# Substitutions in a minibinder against a VapC9 PIN-like protein

An arginine, set among lysines and beside a nonpolar patch, marks the helical site addressed here. The target is a VapC9 PIN-like domain-containing protein from Methanomicrobia, and the binder is a 63-residue minibinder. All structures and outcomes are computed, and none has been tested experimentally.

Target sequence: MLRKEVIVDTNALLIPGEFGVDIFYELEMLGYEHIIVPKKVLNELNKLKQRPDLKGKEKRAAKIGYSLVLKYVHASASRQMPGKHLQGLRGRGAEPHRCKVTINEEEGGGEGEIDTDEWIAELALKKKAAVLTNDEKLRRQLSKAGIATVYLRGKNRLEENG

Starting binder: QELTEEEFDFLIDIDVSMIIYGEEFSPFVRSLKKMWENDEISFDEFVELYNEHKKEFEEFLEQ

The binder docks mainly through its first helix. Its D9 and D15 form salt bridges with target K63 and R60, while F8, I12, V16, I19 and I20 line a path from those residues across target I64 and L68. Each mutant is compared with the parent, the best design up to that point. Substitutions always refer to the binder.

## 1. I12V and E24G

For the binder carrying I12V and E24G, predicted association with the target is on par with the parent, which is retained. Valine is one carbon smaller than isoleucine but keeps its β-branch and its packing against target R60, K63 and I64. G24, in helix 2, gives up only a glancing contact with target Q87. Binder F8 and L61 newly reach target G56 and L86, without net benefit.

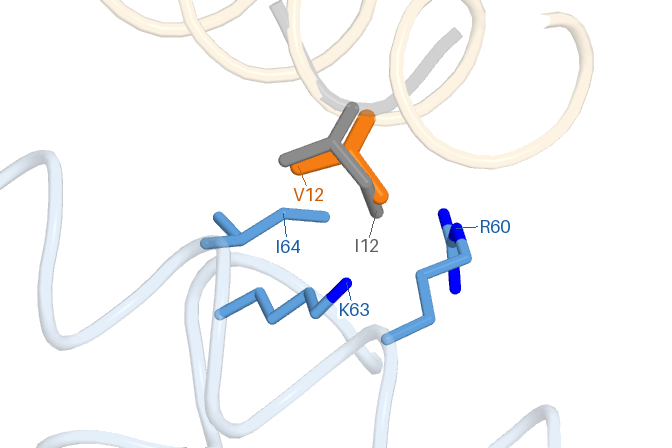
I12V beside target R60, K63 and I64, with the old side chain in gray, the new one in orange and target residues in blue. Here and below, any dashes link polar atoms that lie close in one sampled model; the discussion ignores those that don't recur across predictions.

## 2. D9W and E24S

Calculations indicate that D9W with E24S strongly disfavors complex formation, and the pair is discarded. No reliable docking emerges. Tryptophan replaces the carboxylate paired with target K63 by a bulky, uncharged ring. Because position 24 hardly meets the target and has already accepted glycine, D9W is the likelier cause.

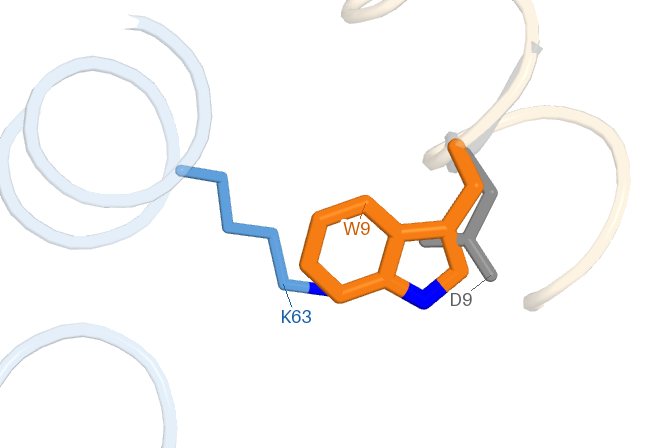
D9W near target K63, with the mutant superimposed on the parent's pose.

## 3. D15L, I20L and E24D

D15L, I20L and E24D yield a much looser predicted binder, with no dependable placement, and are not kept. L15 cannot reproduce the aspartate's salt bridge with target R60. L20 moves the branch point of a side chain that rests on target L68 and P82, while D24 shortens a peripheral residue. Either leucine could account for the loss.

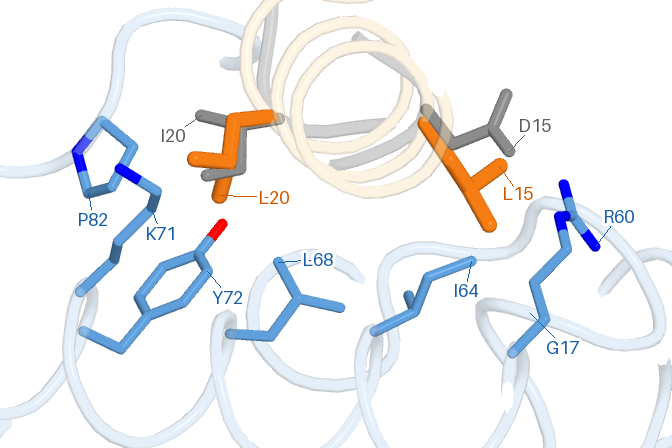
D15L and I20L overlaid on the parent's pose, near target R60, I64, L68 and P82.

## 4. I12L, V16S and I19V

With I12L, V16S and I19V, modelled association is heavily disfavored, so the parent stands. The binder finds no well-defined position. L12 reshapes the contact with target R60, K63 and I64, and S16 puts a small polar group against target I64 and L68. V19 shortens the side chain lying on target P16, G20, D22 and L68. Together they probably erode the nonpolar center of the interface.

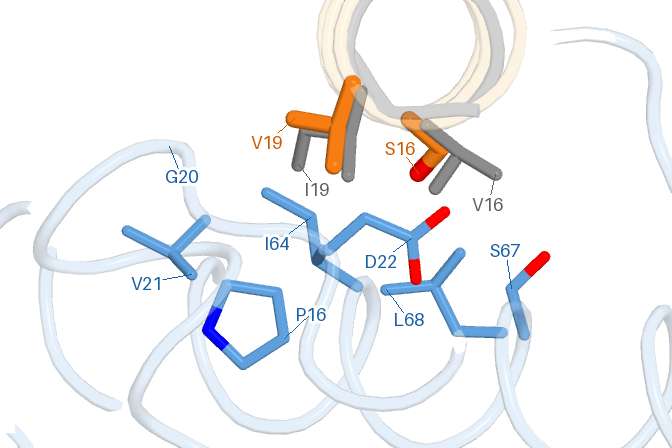
V16S and I19V placed on the parent's pose, near target P16, G20, D22, I64 and L68.

## 5. F8L, I12V and S17M

Calculations indicate that F8L, I12V and S17M together favor complex formation, and this mutant becomes the parent. L8 retains the phenylalanine's contacts with target R60 and K63 and adds target K59. V12 keeps the isoleucine's partners, and residue 17 stays off the interface. Binder E5 now pairs with target K63 and binder L11 meets target R60, although binder K33 also approaches that like-charged arginine.

A flexible leucine may fit the aliphatic stems of these basic residues better than a rigid ring, but no substitution is isolated here.

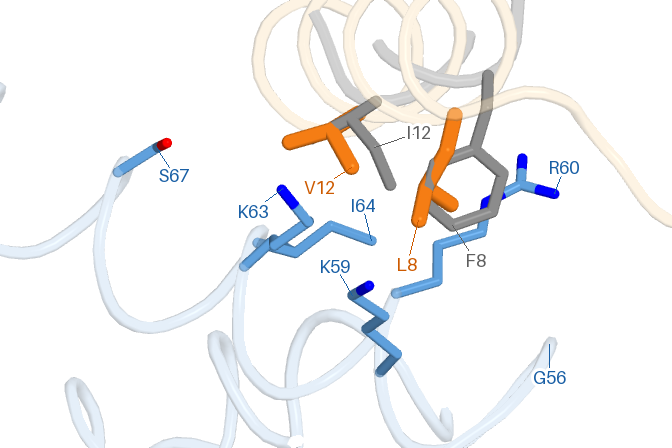
F8L and I12V against target K59, R60, K63 and I64.

## 6. E5T, V16I and E24D

E5T, V16I and E24D give a looser predicted binder and are dropped. T5 loses the glutamate's salt bridges to target K59 and K63. I16, although larger than valine, only grazes target I64, S67, L68 and K71. Binder L8 and L11 also lose contact with target K59 and R60, respectively. A new hydrogen bond from D24 to target Q87 apparently fails to offset the weaker grip of helix 1.

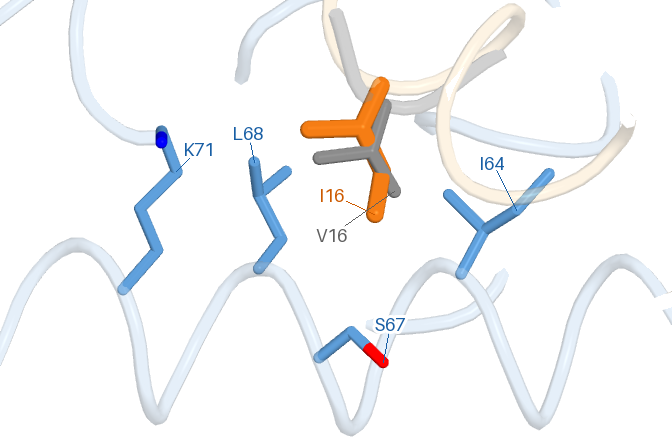
V16I beside target I64, S67, L68 and K71.

## 7. V12M, V16Y and I20V

For the mutant bearing V12M, V16Y and I20V, predicted association falls far below that of the parent, which remains in place. No credible complex forms. Methionine and tyrosine add bulk where the valines sit close to target I64, plausibly holding the helices apart. V20 meanwhile offers less surface to target L68 and P82.

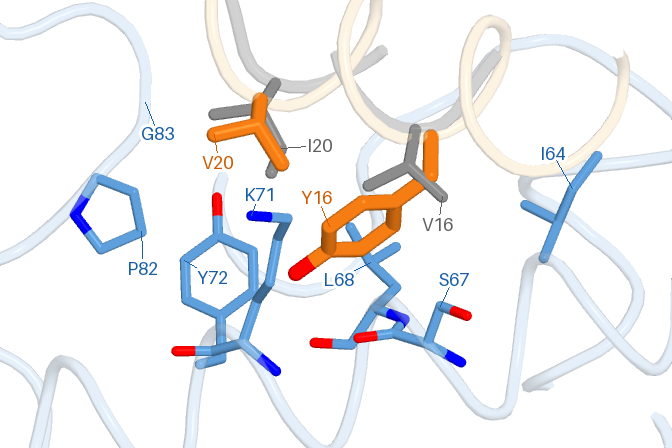
V16Y and I20V superimposed on the parent's pose, near target I64, L68, K71 and P82.

## 8. V12Y and I20M

In the calculations, V12Y with I20M sharply disfavors complex formation, and neither is retained. The docking is too uncertain to assign contacts. Tyrosine probably overfills the space between target R60, K63 and I64. Methionine also replaces a compact, branched contact on target L68 and P82 with a more mobile chain.

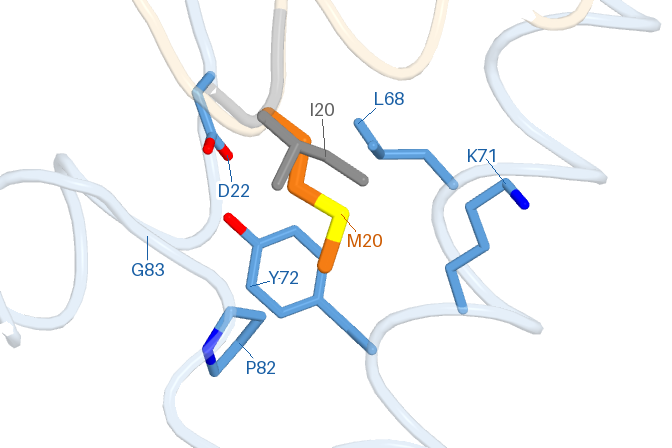
I20M near target L68, K71, Y72 and P82.

## 9. L11V, R30Q and W36F

L11V, R30Q and W36F yield a binder expected to be looser than the parent, and are set aside. V11 still lies against target R60, and the helix 2 positions 30 and 36 make no stable target contact before or after. The contacts therefore leave the decline unexplained, though a smaller surface at 11 or altered packing within the binder could contribute.

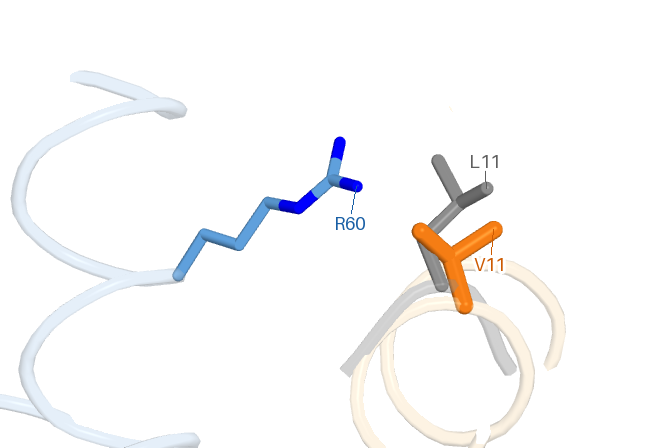
L11V next to target R60.

## 10. V16T, K33V and F60L

With V16T, K33V and F60L, computed association is comparable to the parent's, and the parent is kept. Threonine resembles valine in shape, but its hydroxyl bonds to target S67 and the contact with target I64 disappears. Binder D13 and M17 engage target K71, while binder E5, L8 and V12 lose target K63, K59 and R60, respectively.

V33 removes a positive charge near target R60, and binder position 60, in helix 3, stays away from the target. Gains and losses seem to cancel.

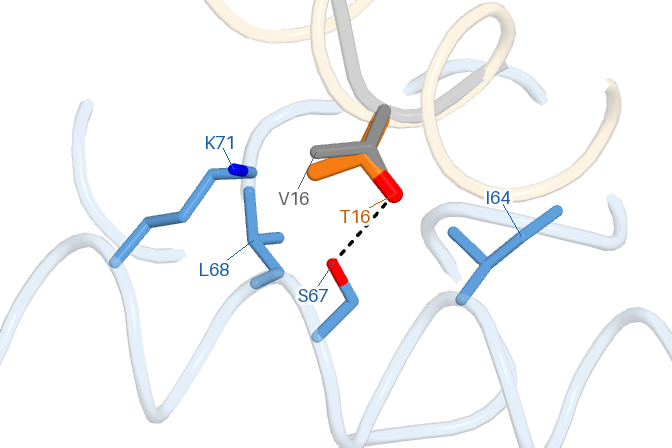
V16T among target I64, S67, L68 and K71.

## 11. E5L, V12F and V16S

Calculations indicate that E5L, V12F and V16S greatly disfavor complex formation, and the mutant is abandoned. It has no trustworthy docking. L5 cannot pair with target K59 or K63, F12 brings a ring into a space that valine occupies, and S16 withdraws nonpolar surface from target I64 and L68. Any of these could be responsible.

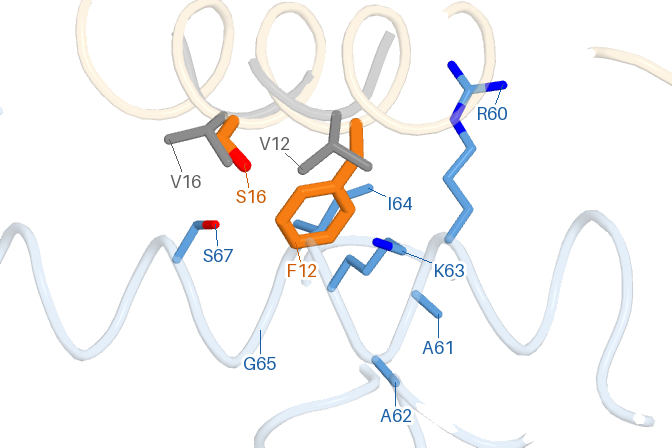
V12F and V16S laid over the parent's pose, near target R60, K63, I64 and S67.

## 12. E2D and K33Q

E2D and K33Q yield a tighter predicted binder, which becomes the parent. Neither new residue contacts the target steadily, and binder V12 loses its contact with target R60. However, glutamine removes the helix 2 lysine's charge from the vicinity of that arginine, so reduced repulsion is a reasonable explanation. K33V removed the same charge in mutant 10, where V16T may have masked a benefit. A contribution from E2D, in the N-terminal loop, cannot be excluded.

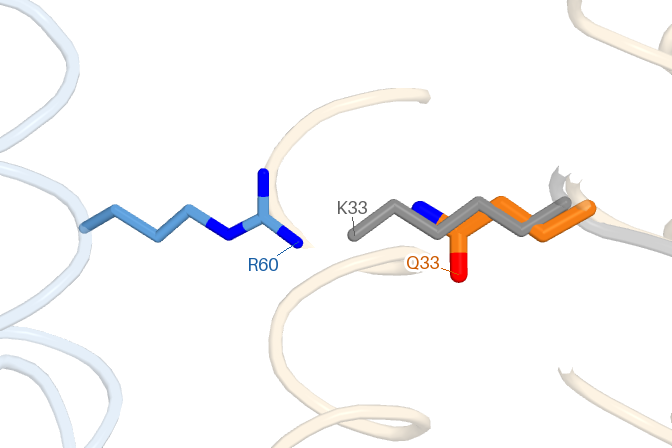
K33Q near target R60.

## 13. D15E and S26A

For the binder carrying D15E and S26A, predicted association is disfavored, and the parent is unchanged. E15 keeps the negative charge and the contact with target I64, yet loses the salt bridge to target R60. Binder L11 also leaves that arginine, while binder V16 gains target L68. Since position 26 is off the interface, the likely explanation is that the extra methylene misplaces the carboxylate.

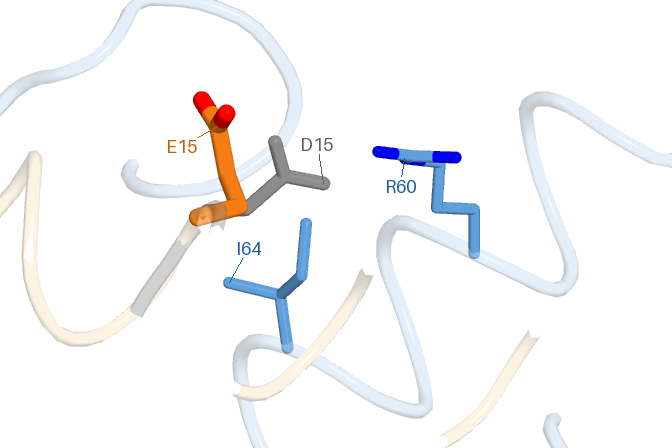
D15E beside target R60 and I64.

## 14. V16H, I19Q and Y21V

According to the calculations, V16H, I19Q and Y21V severely disfavor complex formation, and none is carried forward. No convincing pose is found. H16 brings a polar ring to target I64 and K71, and Q19 puts an amide where isoleucine covers target P16, G20 and D22. V21 removes the ring resting on target P82 and L86. The combined loss of nonpolar fit is a plausible cause.

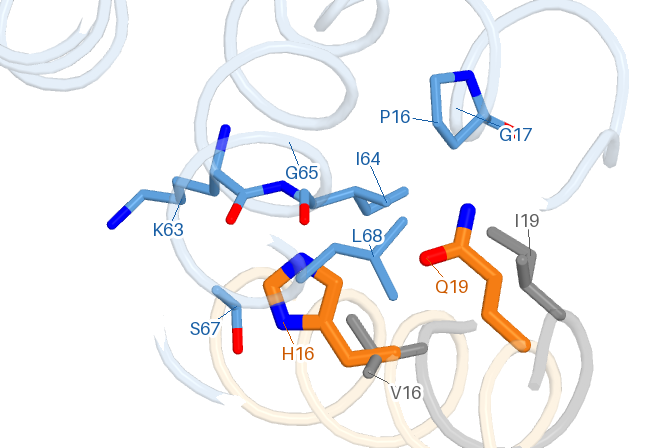
V16H and I19Q overlaid on the parent's pose, near target P16, G17, I64 and L68.

## 15. D2N, V16T and E23P

D2N, V16T and E23P produce a looser modelled binder and are not adopted. Loop positions 2 and 23 have no lasting target contact in either form. T16 again trades target I64 for a hydrogen bond to target S67, as binder D13 and M17 engage target K71. Binder E5 loses its bridges to target K59 and K63, and binder L8 leaves target R60. Contacts thus appear to migrate toward target K71 at the expense of the helix's N-terminal end.

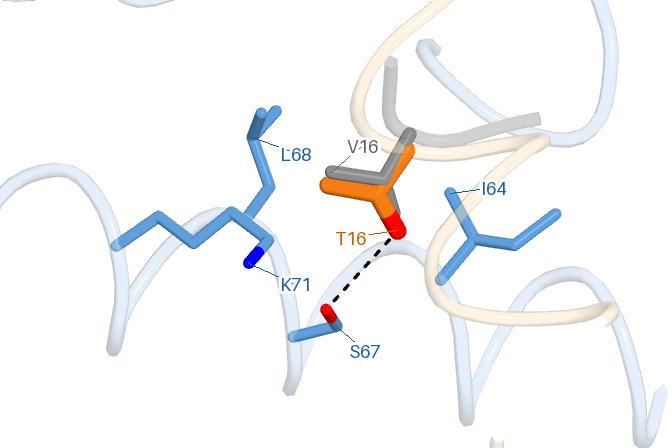
V16T with target I64, S67, L68 and K71.

## 16. D15E and V16T

With D15E and V16T, computed association is weaker than for the parent, which is retained. The pose shifts, and E15 again touches target I64 without bridging to target R60. T16 bonds to target S67, and binder D13 and M17 again reach target K71. These gains apparently do not repay the lost arginine bridge, the broken pairing of binder E5 with target K59 and K63, and the separation of binder L8 from target R60.

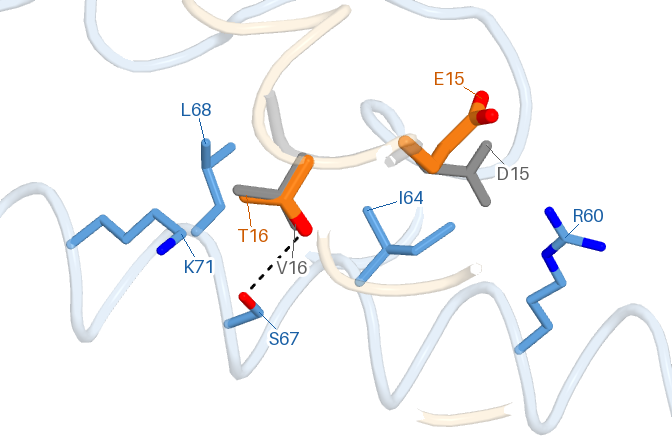
D15E and V16T near target R60, I64, S67, L68 and K71.

## 17. V16T and E23P

Calculations indicate that V16T with E23P disfavors complex formation, so the parent stays. D2N is therefore not required for the decline seen in mutant 15. The contacts with target S67 and K71 recur, while binder E5, L8 and D9 lose target K59, R60 and K63, respectively. Threonine accompanies a similar exchange in every mutant carrying it, which suggests that it drives the rearrangement, although proline may also affect the loop.

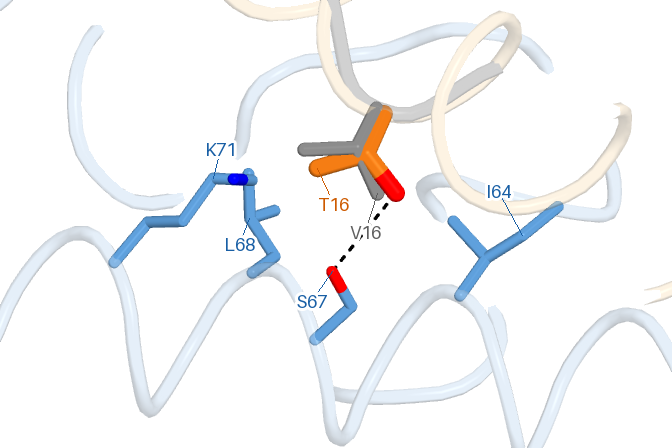
V16T facing target I64, S67, L68 and K71.

## Final design and what the target favors

The best design is mutant 12, which carries E2D, F8L, I12V, S17M and K33Q. Its predicted interface is confident and far better than that of the starting binder.

Final binder: QDLTEEELDFLVDIDVMMIIYGEEFSPFVRSLQKMWENDEISFDEFVELYNEHKKEFEEFLEQ

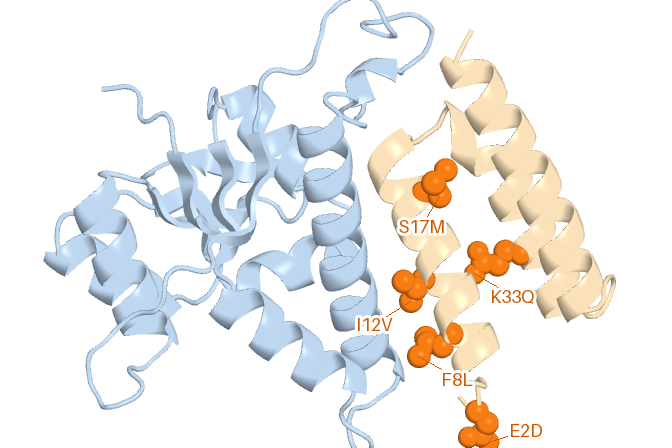
The final complex, with the target in pale blue, the binder in pale orange and side chains that differ from the start as orange spheres.

The predictions favor a helix that offers carboxylates to the target's basic residues and compact nonpolar groups to the adjoining surface. Binder E5 pairs with target K59 and K63, D9 with target K63, and D15 with target R60, where aspartate appears to fit better than glutamate. Leucines at 8 and 11 cover the stem of that arginine, and a neutral residue at 33 seems preferable to lysine.

At the center, the models favor small β-branched hydrocarbons on target I64: valine or isoleucine at 12, and valine at 16. Farther along, binder I19 covers target P16, G20 and D22, I20 meets target L68, K71, Y72 and P82, and Y21 rests on target P82 and L86.

The predictions argue against removing the acidic anchors, placing bulky residues at 12 or 16, or making the nonpolar stripe polar, although this evidence comes from combined substitutions. New hydrogen bonds to target S67 or Q87 bring no net predicted gain when contacts with target K59, R60 and K63 are lost alongside them.